Side-chain substitutions in a nanobody designed against acylphosphatase

Target, an acylphosphatase from Pseudomonadota: MKTEPICRHLRIEGHVQGVYYRASLVDEARRLGLAGWVRNRLDGSVEALAQGAPAAVQALIDWAHRGPPRARVSAVRVSPAPAHAGTDFEQRETA

Starting binder, a nanobody (VHH) of 120 residues: QVQLQESGGGLVQPGGSLRLSCAASGFTFSYYAMSWVRQAPGEGREWVSSITWDSELIFYAKSVKGRFTIARDNVKNTLYLLMDSLKSDDTAVYYCAKFAVIGSVDGDSWGQGTQVTVSS

Predicted starting complex, target first:
């Protein structure tokens, strides 16, 4: 499989705040060996940036459509993003 | 504390085989992707292979693809590297690593390493 890293921005819409979504996404990213971050947005969406091997980033995107059990995801909007400098996956403050 | 202990290195002739093991403790092994990284004398670190938590995604550096096999046992909390068709260029200290990013030499935690020497 290709290992050259890609970086993707995700905007996740639906009933996705207050349902453990961010913490669950951090766990999933660490399972998949991805760097980046996740945060809530004031408009009720969740925003994430994920960097790593293309197949692993795609696996996170696939998971993001499902989310944790209490989430009701209506859309995951994916776009290219500039490279991320960090080597861990973190939860950031709401913005 | 995260603890990673590599073993199984040694001296081997070109074309030979070795099986490396990495015993993990101090964290939930099954929650993380894991990697092997190596460092030859006087060289920088080189990423060798990575495996996702469930073994569904497996990645190899071009220099080792087809000769090395990564595996993990989440019941025994052990990471493996089976090395076949060894060459002198494979001589290095091999490290087991808990990594956030597959394909990277950067990571959270490292073992002490196990020496692999391939010589005629």
């Amino acid at each position: 499989m290709k290992t050259e890293p890609i970086c993707r921005h995700l905007r996740i819409e639906g009933h996705v705040q207050g349902v453990y979504y961010r913490a669950s996404l951090v766990d999933e990213a660490r399972r998949l060996g991805l760097a980046g971050w996740v945060r809530n947005r004031l408009d009720g969406s969740v925003e994430a940036l994920a960097q790593g091997a293309p197949a692993a980033v795609q696996a996170l995107i696939d998971w993001a459509h499902r989310g944790p059990p209490r989430a009701r995801v209506s859309a995951v909007r994916v776009s290219p993003a500039p490279a991320h400098a960090g080597t861990d996956f973190e939860q950031r403050e709401t913005a | 504390q995260v603890q990673l202990q590599e073993s199984g290195g040694g001296l081997v002739q070109p074309g030979g085989s070795l099986r490396l093991s990495c015993a993990a403790s101090g964290f939930t092994f099954s929650y993380y992707a894991m990697s092997w990284v190596r460092q030859a004398p006087g060289e920088g670190r080189e990423w060798v292979s990575s495996i996702t938590w469930d073994s569904e995604l497996i990645f190899y550096a071009k220099s080792v693809k087809g000769r090395f096999t990564i595996a993990r046992d989440n019941v025994k909390n052990t990471l493996y590297l089976l090395m076949d068709s060894l060459k002198s260029d494979d001589t290095a200290v091999y490290y087991c690593a808990k990594f956030a990013v597959i394909g990277s030499v950067d990571g959270d935690s490292w073992g002490q390493g196990t020496q692999v020497t391939v010589s005629s």

The site on the target comprised the end of a helix (R30, R31, L32), the loop and strand that follow it (G33, L34, A35), a patch formed by M1, T3, A53, A55 and A56, and a loop bearing T87 and D88. Of the binder's three complementarity-determining regions (CDRs), CDR1 met the helix end, CDR2 reached from there to the patch, and CDR3 lay against target G33 to A35 and the T87 loop. Residues are numbered sequentially along each chain, without an antibody numbering scheme.

All structures and effects described here were computed, not measured. Each candidate was made from the best design so far, called the reference, and compared with it.

1. Introduced into the binder, F59→W gave a severely compromised predicted affinity. In the reference, this CDR2 phenylalanine rested against target M1, T3, A53 and A55, whereas the candidate could not be placed on the target with confidence. Tryptophan is also aromatic, but its larger ring system may not have fitted the patch.

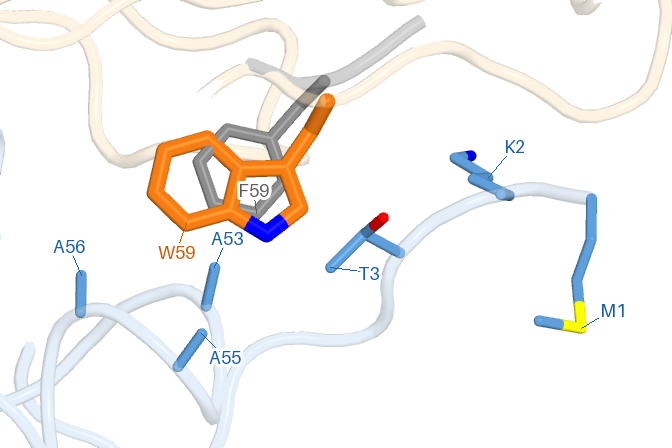
Binder mutation F59→W is shown with the old side chain in gray, the new one in orange, and target M1, K2, T3, A53, A55 and A56 in blue. These views use one predicted model apiece and draw its polar contacts as dashes; the text goes by what most predictions agree on, which may be fewer bonds.

2. The predicted effect of D106→Y was to weaken binding greatly. The CDR3 aspartate had lain against target T87, and with tyrosine no reliable complex emerged. Either the added bulk or the loss of the charge could have been responsible.

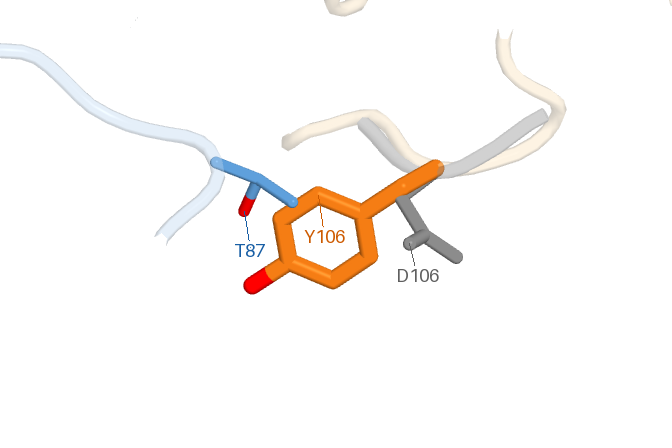
Binder mutation D106→Y is overlaid on the reference pose beside target T87.

3. Applied to this binder, A33→Q + L57→V was predicted to be highly detrimental to binding. A33 in CDR1 had formed a backbone hydrogen bond with target R30, and L57 in CDR2 had covered target M1, A55 and A56. The candidate's position was uncertain. Glutamine may have crowded the paired backbones, or valine may have fallen short of the patch, but the two effects could not be separated.

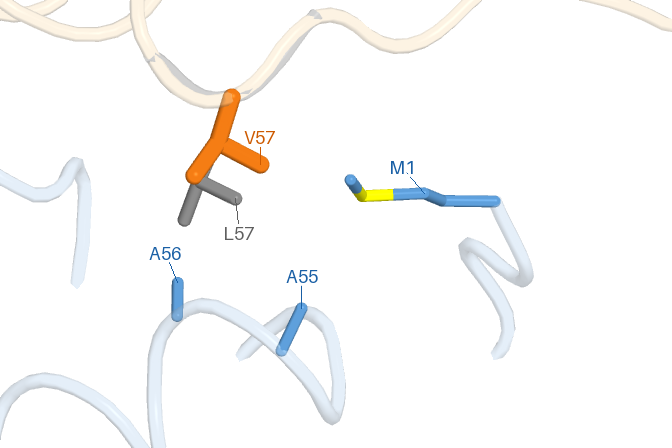
Binder mutation L57→V is overlaid on the reference pose with target M1, A55 and A56.

4. In the T52→I + I102→P candidate, predicted recognition of the target was far poorer than in the reference. T52 in CDR2 had touched target L32, while I102 in CDR3 had packed against target G33 and A53 and hydrogen-bonded to the G33 backbone. No dependable binding mode remained. Proline lacks an amide hydrogen and restricts the main chain, which made it a plausible cause, although it was not tested alone.

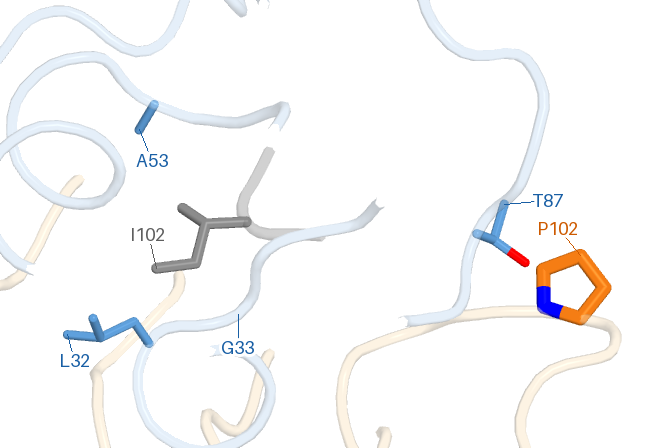
Binder mutation I102→P is overlaid on the reference pose with target L32, G33, A53 and T87.

5. With F59→M + I102→F, the binder's modelled hold on the target loosened sharply. The two original side chains, one from CDR2 and one from CDR3, had converged on target A53, and the candidate had no well-defined placement. Exchanging a rigid ring for a flexible chain on one side, while adding a ring on the other, may have spoiled this shared packing.

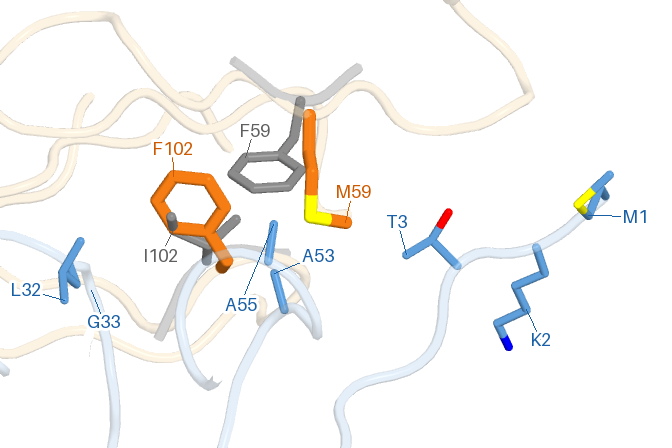
Binder mutations F59→M + I102→F are shown with target M1, K2, T3, L32, G33, A53 and A55.

6. On its own, F59→L gave a reduced predicted affinity. The phenylalanine's contacts with target M1, T3, A53 and A55 gave way to an arrangement too uncertain to interpret. The penalty was smaller than with tryptophan, but it suggested that hydrophobicity alone could not replace the flat phenyl ring.

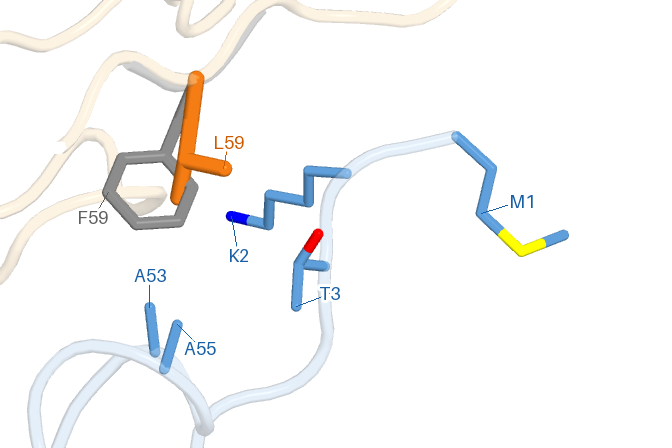
Binder mutation F59→L is shown with target M1, K2, T3, A53 and A55.

7. What S30→K + A33→L did to predicted binding was weaken it markedly. Of these CDR1 residues, S30 had made no persistent contact, whereas A33 had bonded to the backbone of target R30. The candidate could not be positioned reliably. As in candidate 3, a larger residue at binder position 33 accompanied a large loss, hinting at limited room, though each case included a second mutation.

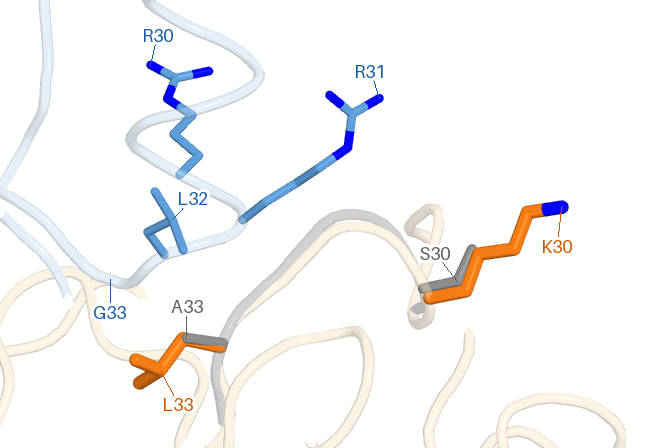
Binder mutations S30→K + A33→L are overlaid on the reference pose with target R30, R31, L32 and G33.

8. Applied to the binder, A100→L was predicted to be roughly neutral for binding, and it was not retained. The CDR3 alanine had made a backbone hydrogen bond with target L34 and rested on target D88, while leucine only grazed target G33. The original contacts may therefore have contributed little, or their loss was offset in some unseen way.

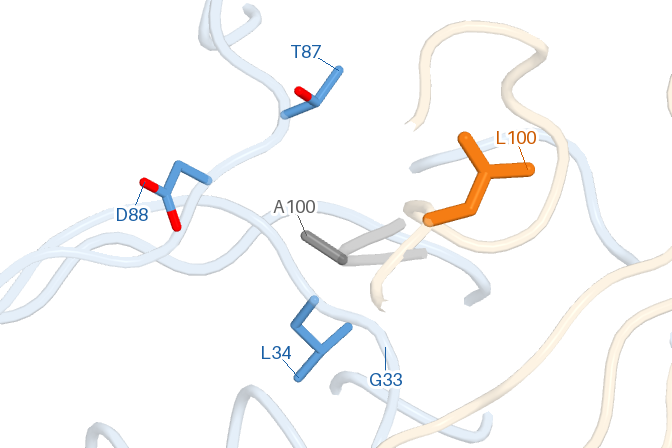
Binder mutation A100→L is shown with target G33, L34, T87 and D88.

9. In the L57→Q candidate, computed recognition of the target fell far below that of the reference. Leucine had lain on target M1, A55 and A56, all nonpolar, and glutamine yielded no trustworthy complex. Burying an amide without hydrogen-bonding partners is costly, which could account for the loss.

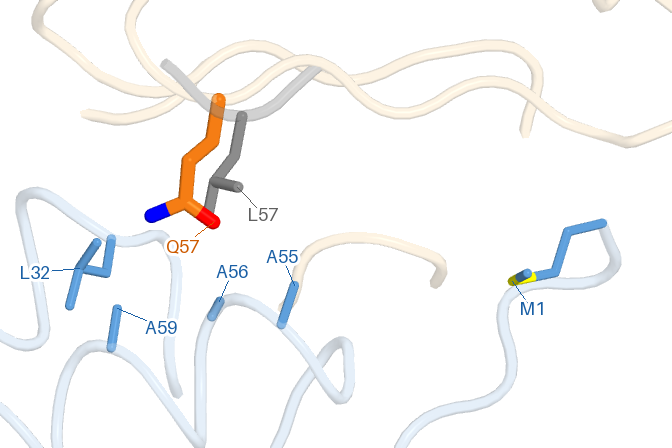
Binder mutation L57→Q is shown with target M1, L32, A55, A56 and A59.

10. With L57→S, the binder's predicted grip became much looser. No clear arrangement replaced the leucine's contacts with target M1, A55 and A56. Serine is both short and polar, so it probably offered this nonpolar surface little to pack against.

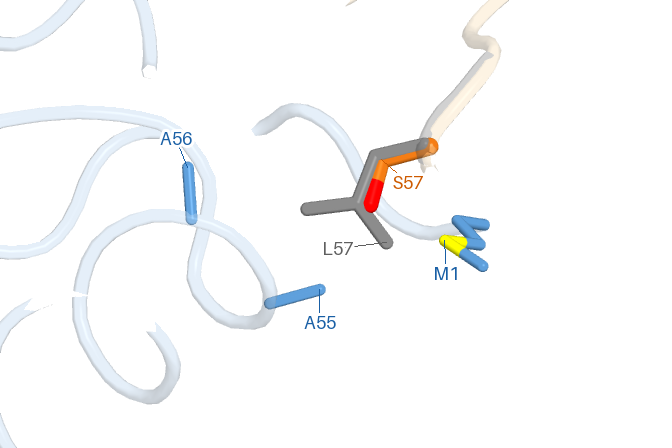
Binder mutation L57→S is overlaid on the reference pose with target M1, A55 and A56.

11. Introduced into CDR2, T52→L gave a greatly diminished predicted affinity. Threonine had sat against target L32, but the leucine candidate's placement was unresolved. Although leucine is a natural partner for another leucine, it branches farther from the backbone than threonine does, and that shape may not have suited the space.

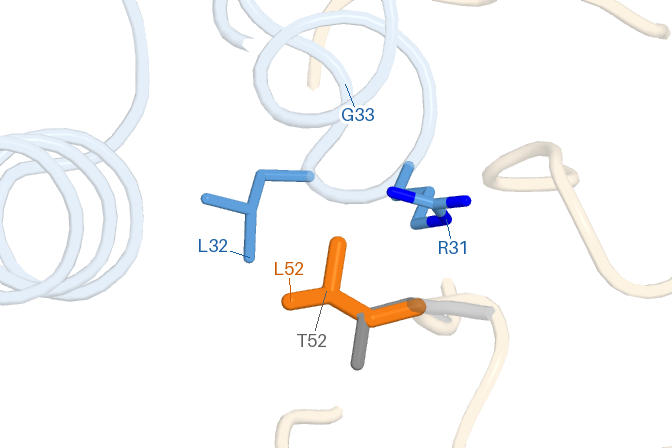
Binder mutation T52→L is overlaid on the reference pose with target R31, L32 and G33.

12. The predicted effect of Y31→K was to strengthen binding, and this candidate became the reference. The CDR1 tyrosine had made a backbone hydrogen bond with target R31, whereas lysine only brushed target R30 and R31. These contacts did not explain the gain, particularly as the mutation placed a positive charge near two arginines.

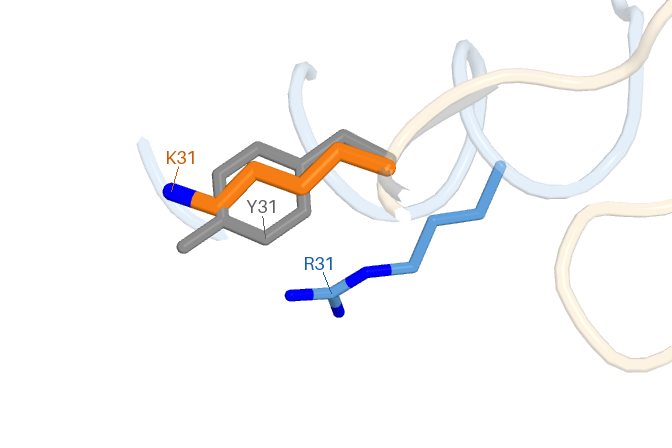
Binder mutation Y31→K is shown beside target R31.

13. Applied to the new reference, L57→Y + F59→L was predicted to be very harmful to binding. Binder L57 had covered target M1, A55 and A56, and binder F59 had covered target M1, T3 and A53. The candidate had no convincing orientation. F59→L had already been unfavorable alone, and a bulky tyrosine beside it may have disturbed the patch further.

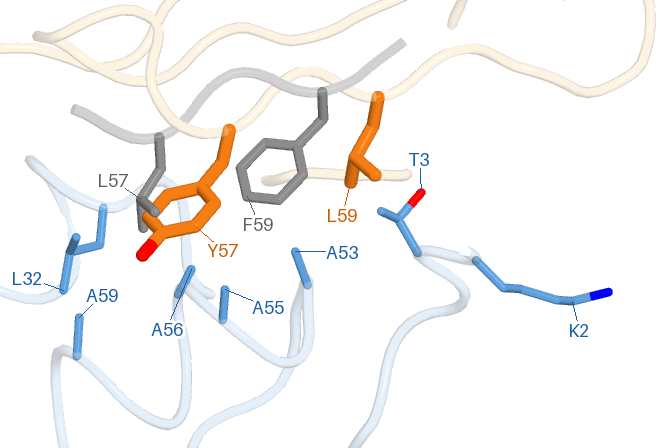
Binder mutations L57→Y + F59→L are shown with target K2, T3, L32, A53, A55, A56 and A59.

14. In the L57→D candidate, recognition of the target was expected to be far poorer than in the reference. The leucine's packing on target M1, A55 and A56 again gave way to an ill-defined complex. A carboxylate is especially costly to remove from water, and the result agreed with those for glutamine and serine in pointing to a need for a nonpolar residue.

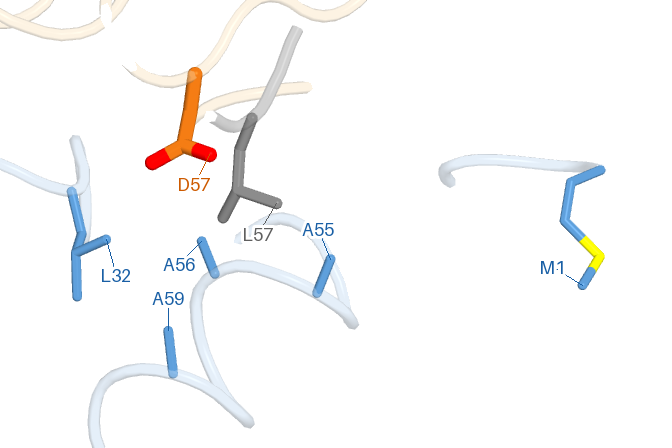
Binder mutation L57→D is shown with target M1, L32, A55, A56 and A59.

15. With T52→V, the binder's modelled hold on the target tightened, and the mutation joined K31 in the reference. Both threonine and valine packed against target L32. Valine keeps threonine's size and its branch at the β-carbon but replaces the hydroxyl with a methyl group. It probably made a better hydrophobic match while avoiding the change in shape that leucine had imposed.

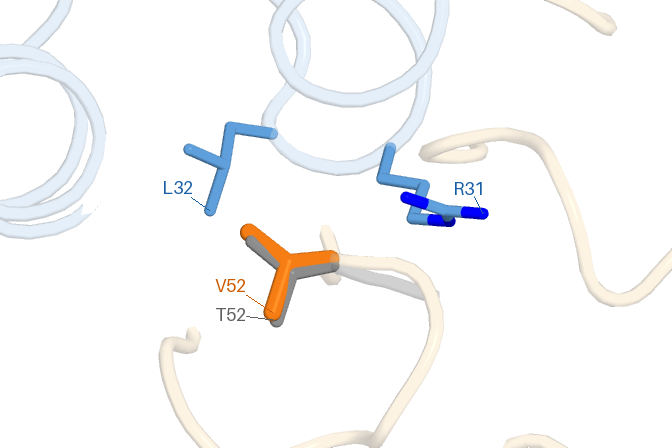
Binder mutation T52→V is shown with target R31 and L32.

16. Introduced together, V52→I + F99→G gave an improved predicted affinity, and both were carried forward. Isoleucine, also β-branched, kept the contact with target L32. In CDR3, F99 had leaned on target D88, whereas glycine made only slight contact with target T87. Elsewhere, binder L57 lost its contact with target A56. This comparison alone could not apportion the gain, but the tolerance of isoleucine here cast further suspicion on the proline in candidate 4.

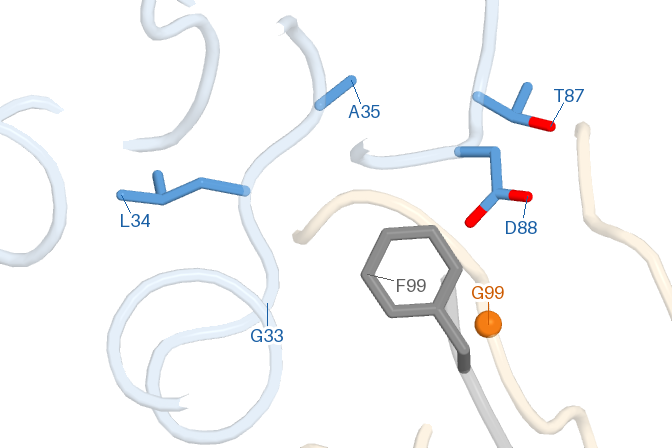
Binder mutation F99→G is shown with target G33, L34, A35, T87 and D88.

17. What F59→W did to predicted binding in this reference was weaken it severely. Phenylalanine had still been lying against target M1, T3, A53 and A55, and tryptophan again left the binder without a credible placement. The mutations accumulated elsewhere had apparently made no room for the larger ring.

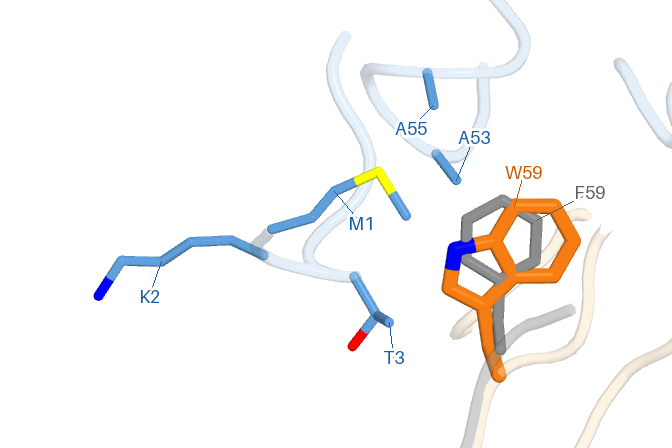
Binder mutation F59→W is shown with target M1, K2, T3, A53 and A55.

18. Applied to this binder, W53→A + V101→A was predicted to be detrimental to binding. In CDR2, alanine kept both the backbone hydrogen bond and the packing that W53 had made with target R31, and binder D54 gained a salt bridge to that arginine. In CDR3, V101 had packed against target A35 and T87, whereas alanine merely skimmed target G33, A35, Q51 and T87. The thinner CDR3 packing was a plausible cause, although removal of the tryptophan ring could also have mattered.

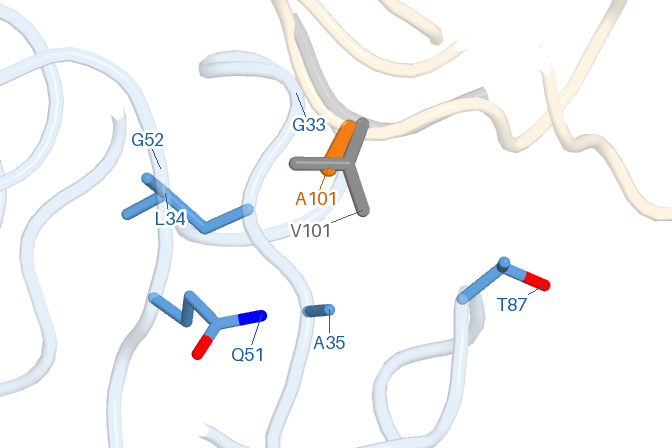
Binder mutation V101→A is shown with target G33, L34, A35, Q51, G52 and T87.

19. In the G99→F candidate, predicted recognition of the target was poorer than in the reference. Glycine had scarcely reached target T87, while the restored phenylalanine packed against target R30 and D88, so more contact did not make a better design. This reversal isolated binder position 99 and showed that glycine was preferred when I52 was present. The ring may have obstructed a close approach, or glycine may have let CDR3 adopt a more suitable conformation.

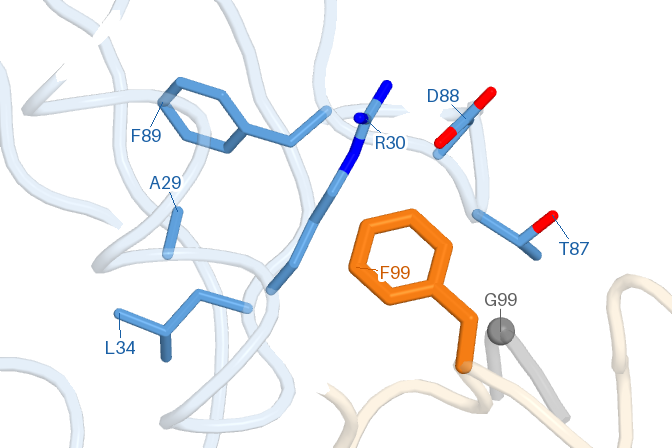
Binder mutation G99→F is shown with target A29, R30, L34, T87, D88 and F89.

The best design overall was candidate 16, which differed from the start by Y31→K + T52→I + F99→G. It ranked far above the starting binder in predicted binding, and its interface was modelled with moderate confidence.

Final binder: QVQLQESGGGLVQPGGSLRLSCAASGFTFSKYAMSWVRQAPGEGREWVSSIIWDSELIFYAKSVKGRFTIARDNVKNTLYLLMDSLKSDDTAVYYCAKGAVIGSVDGDSWGQGTQVTVSS

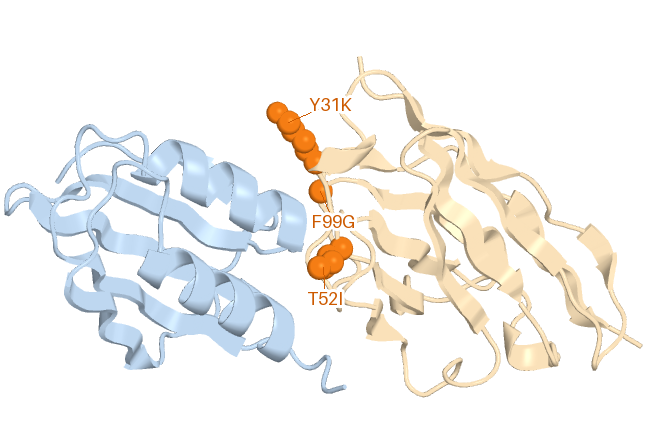
The whole final complex is shown with the target in pale blue, the binder in pale orange, and the side chains that differ from the start as orange spheres.

Against this target, the predictions favored closely fitted nonpolar side chains in CDR2. Binder position 59 did best with phenylalanine, lying on target M1, T3, A53 and A55, and position 57 with leucine, lying on target A55. Opposite target L32, binder position 52 favored a hydrophobic, β-branched residue. Valine and isoleucine both served there, and no advantage of isoleucine itself was established.

Around this core, binder K31, A33, W53 and I102 formed backbone hydrogen bonds with target R30, R31 and G33, while binder V101 and D106 packed against target T87. The predictions favored lysine over tyrosine at binder position 31, glycine over phenylalanine at 99, and aspartate over tyrosine at 106. They also supported keeping the binder's small A33, aromatic W53 and aliphatic V101 and I102, although that evidence came only from paired mutations. The changes they most clearly argued against were polar or charged residues at binder position 57, leucine at 52, tryptophan at 59 and tyrosine at 106.